A nanobody against an ASCH domain protein from Xenorhabdus

This site on a Xenorhabdus ASCH domain-containing protein posed a mixed chemical problem. Hydrophobic side chains from helices and strands lay beside a loop rich in serines and carboxylates, so a nanobody had to cover a greasy surface without stranding the polar groups next to it. All structures here were computed, and so was every verdict on whether binding rose, fell or held; nothing was measured.

Target: MKTDKITKLLESKYPKAGRWVFGDSPAMHDELAELVAKGIKTATTCPFSLYDSYESDDGKITVGNHYTVFDSKESPVCVARVTAMHLMQFSEMTADLAWKEGEGDRSLLHWQLEHQRFFESIGVFSPDMEIVVIEFKVVEKL

Starting nanobody: QVQLVESGGGLVQPGRSLRLSCAASGYPISFLAMAWYRQAPGKQRELVASITSGGRTKYADSVKGRFTISRDNGKNTVYLQMNSLKPEDTAVYYCNVYRTSYWGQGTQVTVSS

The predicted pose of the binder on its target:
């Protein structure tokens, strides 16, 4: 089924769903979308300073909202539904939630190194910075 | 730091059009609601248009039907198409990650004969 047909079917089923593209490069977009579709990645982290801008047609992000995950070609890969959100400081990240992020060896150390690098690249990093860890599950696989 | 760089402003005659661009860097805007604000001399900054991650738009009453906000997530860029410009649209226009403290430096739009 062509991407346009799939997108329209998803829009009919999830008319208010937001849009998610994970990572900071086309290769990461594809990699992280696959991890989500496989159920390996079931969490993502945003800096709290950006949290209020996470808004879809269903309003500001909250538990129960749907998000269509797209790859680097803007093709839908799956639909995720938010199941929990945790406000904490960067330094308070847990091994359990880092495992749910599903990246690399899934260790807390790997999560810390990669997310520090990313947050430094966007100028928001401090060990005390607030983050929101958003948990989700796939509700439709494509 | 999330950086927003506006461009496309200038001096135009009434009735003409401009397209503003906001190039974002450092964070993928695909997750984010984005907005354009404007501030005329001596006035408070006001919301002009916003767009959600899913593409739904909202507009100030004063610009409805004349302005269109859009986004290109592949280019990490937000646009404001401004048609039928009026002298009252004269302002510095700012790109913003909606509901946050992340602002561009602004681009001047002057509508004058």
């Amino acid at each position: 089924m062509k991407t346009d047909k799939i997108t329209k079917l998803l829009e009919s089923k999830y008319p208010k769903a937001g849009r998610w593209v994970f990572g900071d490069s086309p290769a990461m977009h594809d990699e992280l979308a696959e991890l989500v579709a496989k159920g390996i990645k079931t969490a993502t982290t945003c800096p709290f300073s950006l949290y209020d801008s996470y808004e879809s047609d269903d309003g500001k992000i909250t538990v129960g909202n749907h998000y269509t995950v797209f790859d680097s070609k803007e093709s839908p890969v799956c639909v995720a539904r938010v199941t929990a959100m945790h406000l904490m400081q960067f330094s308070e990240m847990t091994a359990d939630l880092a495992w749910k992020e599903g990246e690399g060896d899934r260790s807390l150390l790997h999560w810390q190194l990669e997310h520090q690098r990313f947050f430094e690249s966007i100028g928001v990093f401090s060990p005390d910075m607030e983050i929101v860890v958003i948990e989700f599950k796939v509700v439709e696989k494509l | 730091q999330v950086q927003l760089v506006e461009s496309g402003g200038g001096l135009v005659q009434p009735g003409r059009s401009l397209r503003l661009s906001c190039a974002a860097s450092g964070y993928p805007i695909s997750f984010l609601a984005m907005a354009w604000y404007r501030q005329a001399p001596g006035k408070q900054r006001e919301l002009v248009a916003s767009i959600t991650s899913g593409g739904r738009t909202k507009y100030a009453d004063s610009v409805k039907g004349r302005f269109t906000i859009s986004r290109d997530n592949g280019k990490n860029t937000v646009y404001l198409q401004m048609n039928s410009l009026k002298p009252e649209d004269t302002a510095v226009y700012y790109c913003n990650v909606y509901r946050t403290s992340y602002w561009g430096q602004g681009t001047q739009v002057t509508v004058s004969s």

Numbering runs sequentially along each chain, with no antibody scheme applied. In the starting model, CDR1 lay against the target's W20, L50 and Y54, CDR2 followed target residues E55 to D57, and CDR3 touched target residues from S49 to E55. Every swap was in the binder, and each mutant was built from the best design so far, the parent.

Once L32F, S53T and G54Q were introduced, the nanobody became a far weaker binder in the prediction. L32 had rested on the target's S53 and Y54, binder S53 had hydrogen-bonded to the backbone of target E55, and G54 had grazed target A17. The mutant could not be placed reliably. All three swaps added bulk, so crowding was a plausible cause.

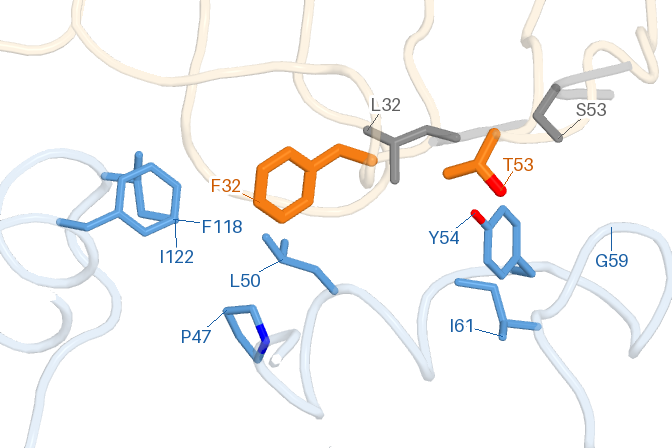
L32F and S53T near target L50, Y54 and I61, with old side chains gray, new ones orange and target residues blue. In every panel, a dashed line is a polar contact in that particular model; the description keeps to bonds found in a majority of the models.

The binder with P28T, G55R and T100Y was predicted to underperform the parent badly. P28 had only brushed the target's G23 and F118, G55 had no steady partner, and T100 had leaned on target L50. No dependable complex emerged, and those sparse contacts did not explain so large a loss.

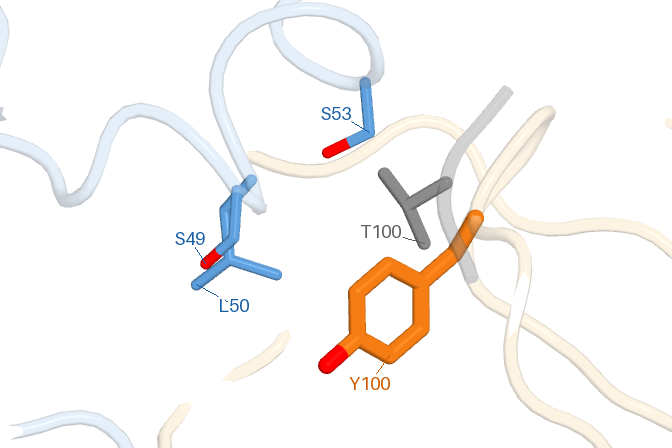
T100Y overlaid on the parent's pose, with target S49, L50 and S53.

The P28V, F31Y and S53G mutant was compared with the parent, and its computed binding was much worse. F31 had sat among the target's W20, V21, F22 and Y54, where a new hydroxyl might have lacked a partner. Glycine also removed the binder S53 hydroxyl that bonded to target E55, while losing proline could have loosened CDR1. With no trustworthy pose, these possibilities stayed open.

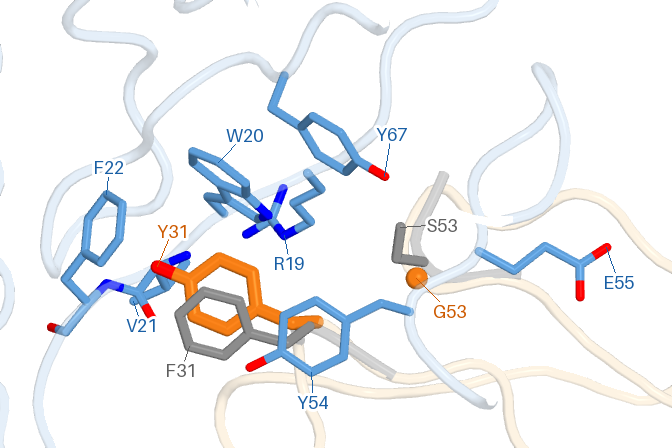
F31Y and S53G overlaid on the parent's pose, with target W20, V21, F22, Y54 and E55.

Combining S53R with T100V gave a binder expected to be much the weaker, and its position was unresolved. Valine kept roughly the shape of the threonine against target L50. Arginine was the more drastic change, putting a long, charged chain where a small serine had approached the backbone of target E55, so I suspected it more.

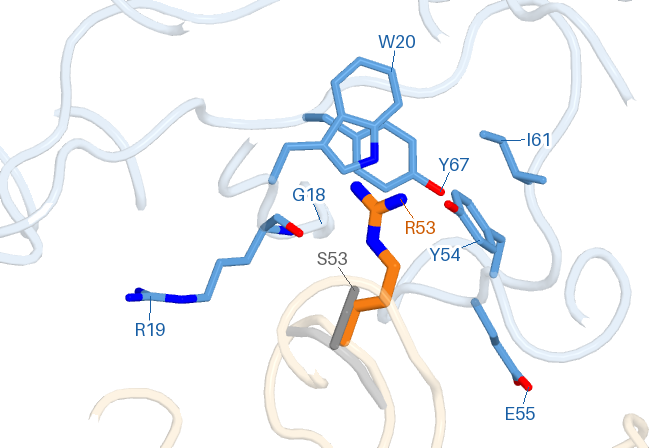
S53R overlaid on the parent's pose, with target R19, W20, Y54 and E55.

With Y27F and A33E in place, predicted binding fell sharply. Y27 had packed against the target's P47, L50, F118 and I122 and hydrogen-bonded to its Y54, a bond phenylalanine cannot make. A33 had paired backbone to backbone with target S53, so glutamate would have brought negative charge toward an acidic loop. Either could explain why the mutant found no settled pose.

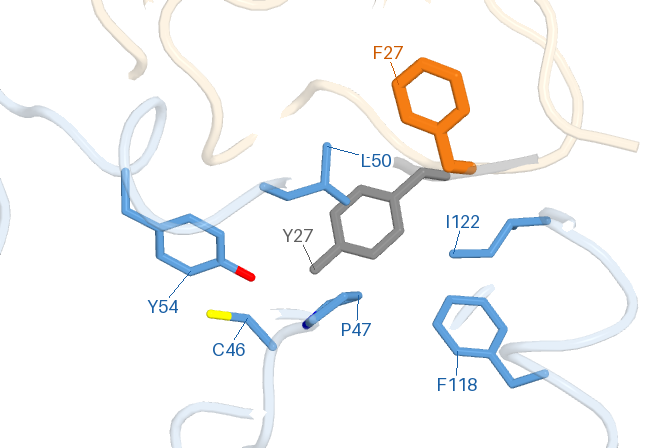
Y27F overlaid on the parent's pose, with target P47, L50, Y54, F118 and I122.

The binder carrying L32R and Y102Q fell short of the parent in the calculation, and its placement was uncertain. L32 had covered the target's S53 and Y54, while Y102 had covered its S49, L50 and V124 and hydrogen-bonded to S49. Both replacements were more polar, probably a poor trade where the old side chains had shielded nonpolar surface.

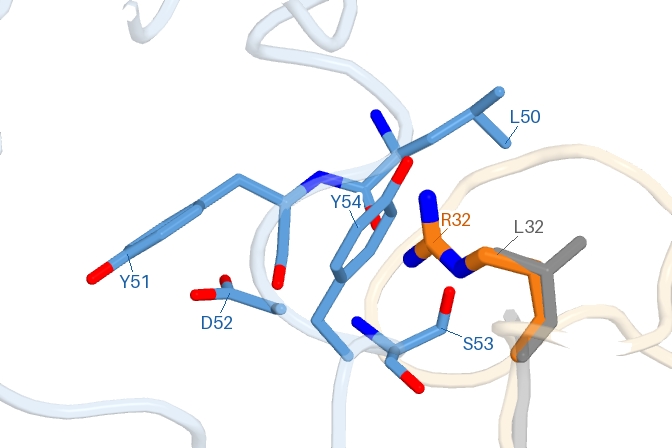
L32R overlaid on the parent's pose, with target L50, S53 and Y54.

The A33T and R56H mutant was judged far worse in predicted binding and gave no credible complex. Threonine added a branch beside the backbone bond from A33 to target S53. Histidine shortened the side chain that had lain on target D57 and removed most of its charge. Their separate effects were unknown.

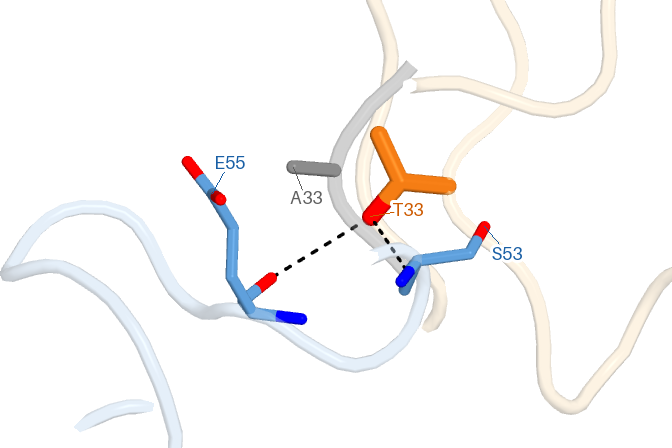
A33T with target S53 and E55.

F31I together with R99P made a much weaker binder by computation, with no interpretable pose. Isoleucine put a branched side chain where the flat ring had met the target's W20 and Y54. Proline removed an arginine that had packed on target D52 and formed a salt bridge with target E55, likely a costly loss beside an acidic loop.

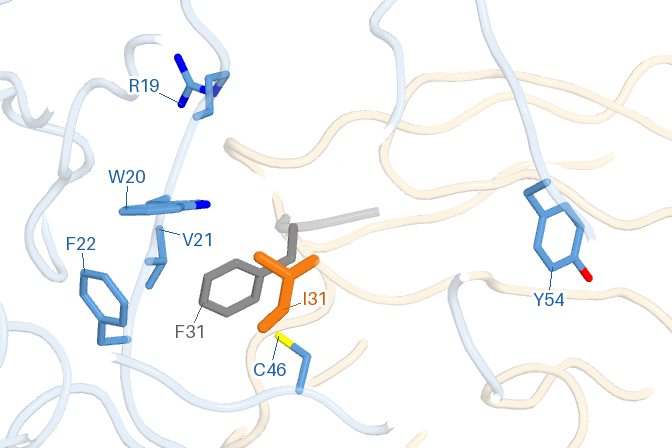
F31I with target W20, V21, F22 and Y54.

Once R56L and Y102F were introduced, the nanobody became a tighter binder in the prediction. L56 still packed on target D57 and added a hydrogen bond to it through its own backbone. F102 kept target L50 but lost the tyrosine's contacts with target S49 and V124, including the hydrogen bond. That bond was evidently dispensable, though the contacts did not clearly explain the gain. This mutant became the parent.

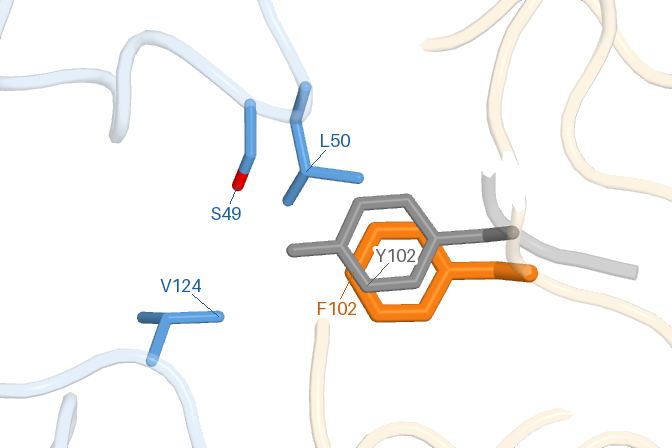
Y102F with target S49, L50 and V124.

The binder with F31A and R99H was predicted to trail the new parent by a wide margin. Alanine removed the ring that lay on the target's W20, F22 and Y54, and histidine, shorter and mostly neutral, was unlikely to preserve the salt bridge to target E55. The model offered no firm arrangement to separate these effects.

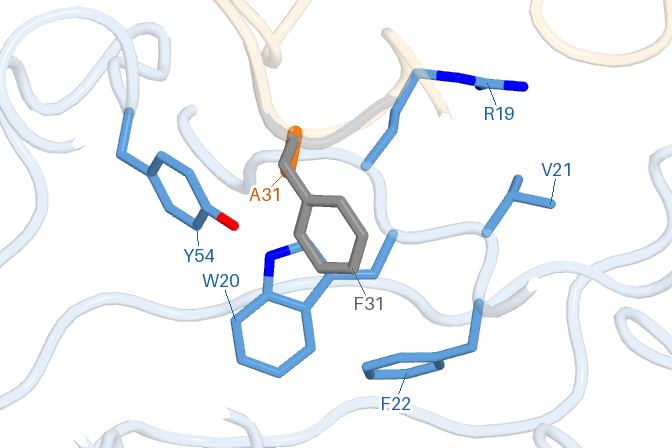
F31A overlaid on the parent's pose, with target W20, F22 and Y54.

For the L56R, Y98H and R99H mutant, computed binding was worse. R56 packed on target D57 without the backbone bond, and H98 kept the tyrosine's backbone bond to target S53. H99 still touched target D52, but the salt bridge to target E55 became an ordinary hydrogen bond. Binder S30 also lost its hold on target V21. The missing charge at 99 seemed a reasonable suspect.

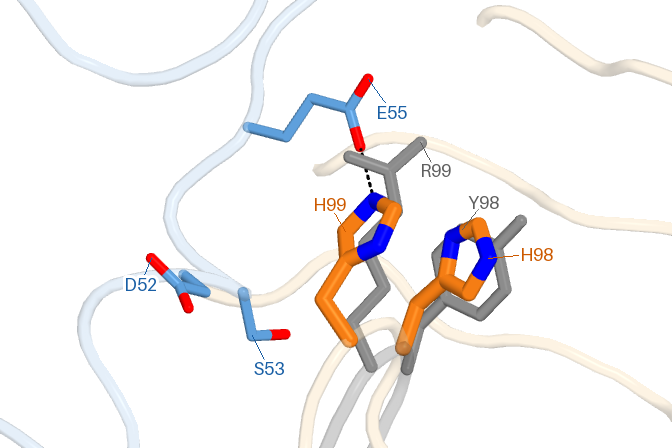
R99H and Y98H with target D52, S53 and E55.

Pairing F31R with S53L produced a binder expected to be far weaker, and no convincing pose. Arginine brought charge against the target's W20, F22 and Y54, while leucine replaced the hydroxyl that bonded to the backbone of target E55. Both looked chemically mismatched, but neither was tested alone.

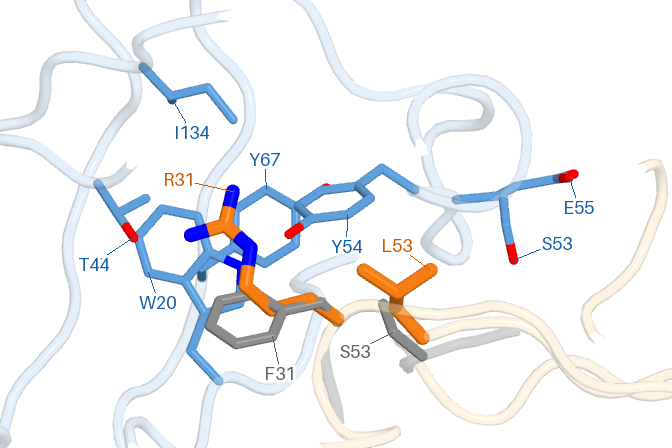
F31R and S53L overlaid on the parent's pose, with target W20, Y54 and E55.

After F31A, L56R and Y98H went in together, the nanobody was predicted to bind far more tightly. A31 lost target F22, kept target W20 and Y54, and gained a backbone-to-backbone bond with target R19. The binder's S53 hydroxyl switched from the backbone of target E55 to that of R19, and F102 regained target V124. R56 held both contacts with target D57, whereas H98 only skimmed target D52 and S53, and A33 lost a bond to target S53.

My inference was that a smaller residue 31 let the backbones approach each other. Each of these swaps had previously appeared in a poorer mutant containing R99H, which strengthened the case for arginine at 99 without isolating any one of them. All three were carried forward.

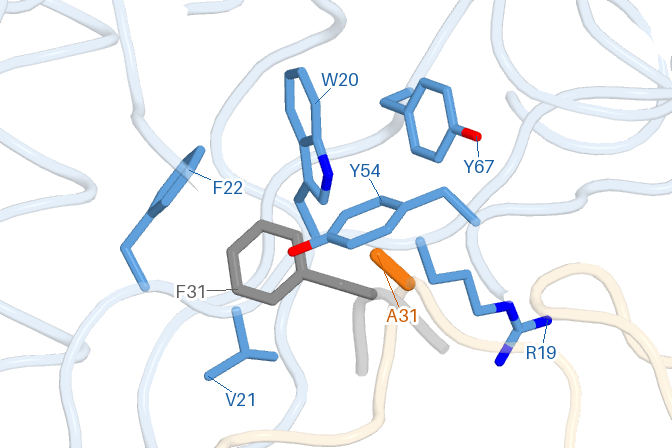
F31A with target R19, W20, F22 and Y54.

The binder with T100N and F102I underperformed this parent in the prediction. N100 traded packing on target L50 for hydrogen bonds to target S53 and the backbone of target S49. I102 scarcely reached L50, where phenylalanine had covered target S49, L50 and V124, and A31 lost target R19 and W20. The new polar bonds apparently could not repay the lost packing.

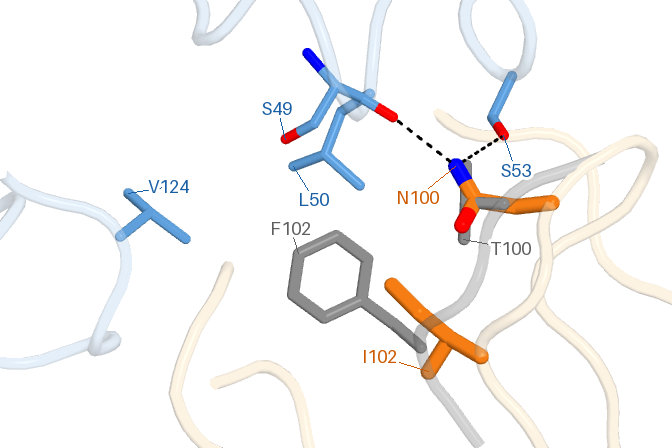
T100N and F102I with target S49, L50, S53 and V124.

The L32Y and A33G mutant came out with far worse computed binding. Y32 extended the leucine's contacts to target C46 and L50, and G33 kept its pairing with target S53 while adding another bond. However, Y27 lost its hydrogen bond to target Y54, A31 left target W20, and binder S53 swung from target R19 back to E55. The larger ring may have gained contacts by displacing its neighbours.

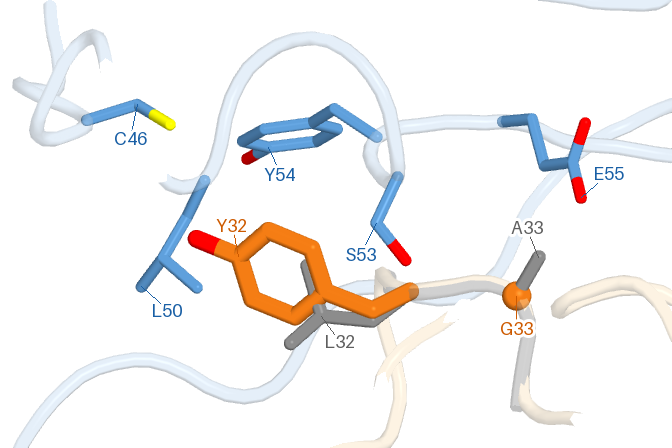
L32Y and A33G with target C46, L50, S53 and Y54.

Y27I with A31Q yielded a much weaker binder in the model. I27 hardly touched target L50, giving up the tyrosine's packing on target P47, F118 and I122 and its bond to target Y54. Q31 kept target W20 and Y54 and reached target V21, but lost the backbone bond to target R19. F102 also slipped off target S49 and V124. A new salt bridge from R56 to target D57 did not compensate, and emptying the tyrosine's site seemed the likeliest cause.

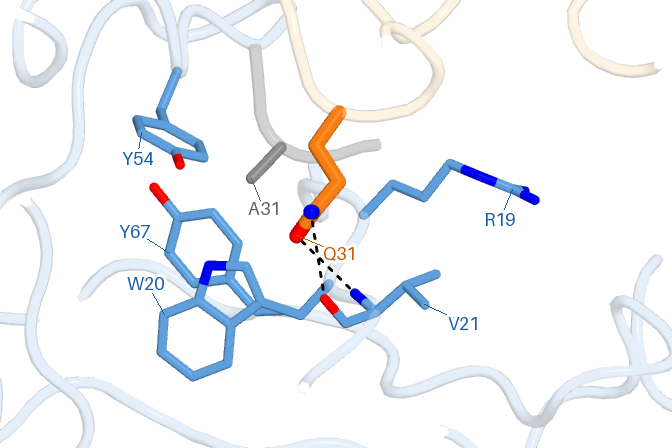
A31Q with target R19, W20, V21 and Y54.

Once L32Y, S53E and G54Y were introduced, expected binding dropped steeply and the pose became unreliable. Tyrosine again replaced the leucine on target S53 and Y54. Glutamate could not donate the serine's hydrogen bond to target R19, and a ring at binder position 54 probably crowded target A17, G18, S56 and D57, which glycine had just grazed.

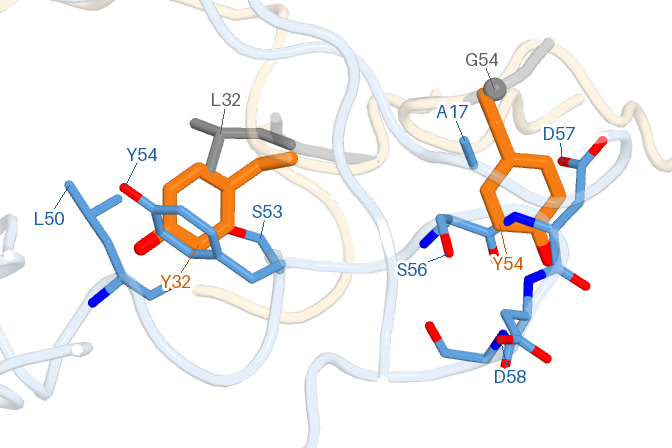
G54Y and L32Y overlaid on the parent's pose, with target A17, L50, Y54, S56 and D57.

The binder with V97F and H98P was predicted to outbind the parent. V97 and H98 had made only glancing contacts. F97 now packed on target L50, and both new residues hydrogen-bonded to target S53 through their backbones. A31 gained a backbone bond with target E55, A33 packed on E55, and R99 bonded to the backbone of target D52. The ring may have filled spare room while proline stiffened CDR3, and both swaps were kept.

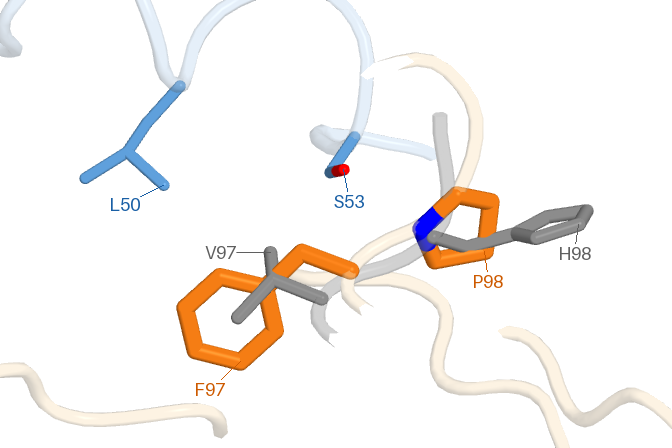
V97F and H98P with target L50 and S53.

That mutant was the best overall, with a confidently modelled interface and far better predicted binding than the start. Its net changes were F31A, V97F, Y98P and Y102F, since position 56 had returned to arginine.

Final nanobody: QVQLVESGGGLVQPGRSLRLSCAASGYPISALAMAWYRQAPGKQRELVASITSGGRTKYADSVKGRFTISRDNGKNTVYLQMNSLKPEDTAVYYCNFPRTSFWGQGTQVTVSS

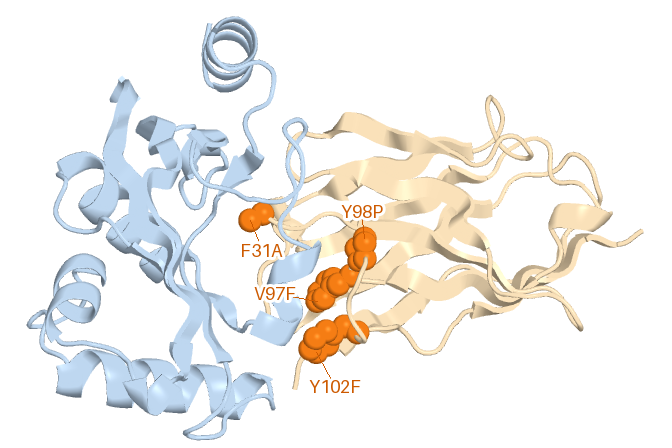
The final complex, with the target pale blue, the binder pale orange and side chains differing from the start as orange spheres.

The predictions favored aromatic cover over the target's hydrophobic patch: binder Y27 against P47, L50, F118 and I122, with its hydroxyl on target Y54, and binder F97 and F102 flanking L50 alongside T100. Along the target's R19 and S53 to D57, they favored close backbone bonding, supported by small residues at binder positions 31, 33, 53 and 54, leucine at 32 and proline at 98. Arginine at binder position 99 supplied the charge for target E55, while position 56 accepted arginine or leucine.

Because swaps always came in groups, the cautions remained inferences. The predictions argued against adding bulk at binder positions 32, 33, 53 and 54, shrinking the rings at 27 or 102, removing the charge at 99, or trading packing on target L50 for extra hydrogen bonds.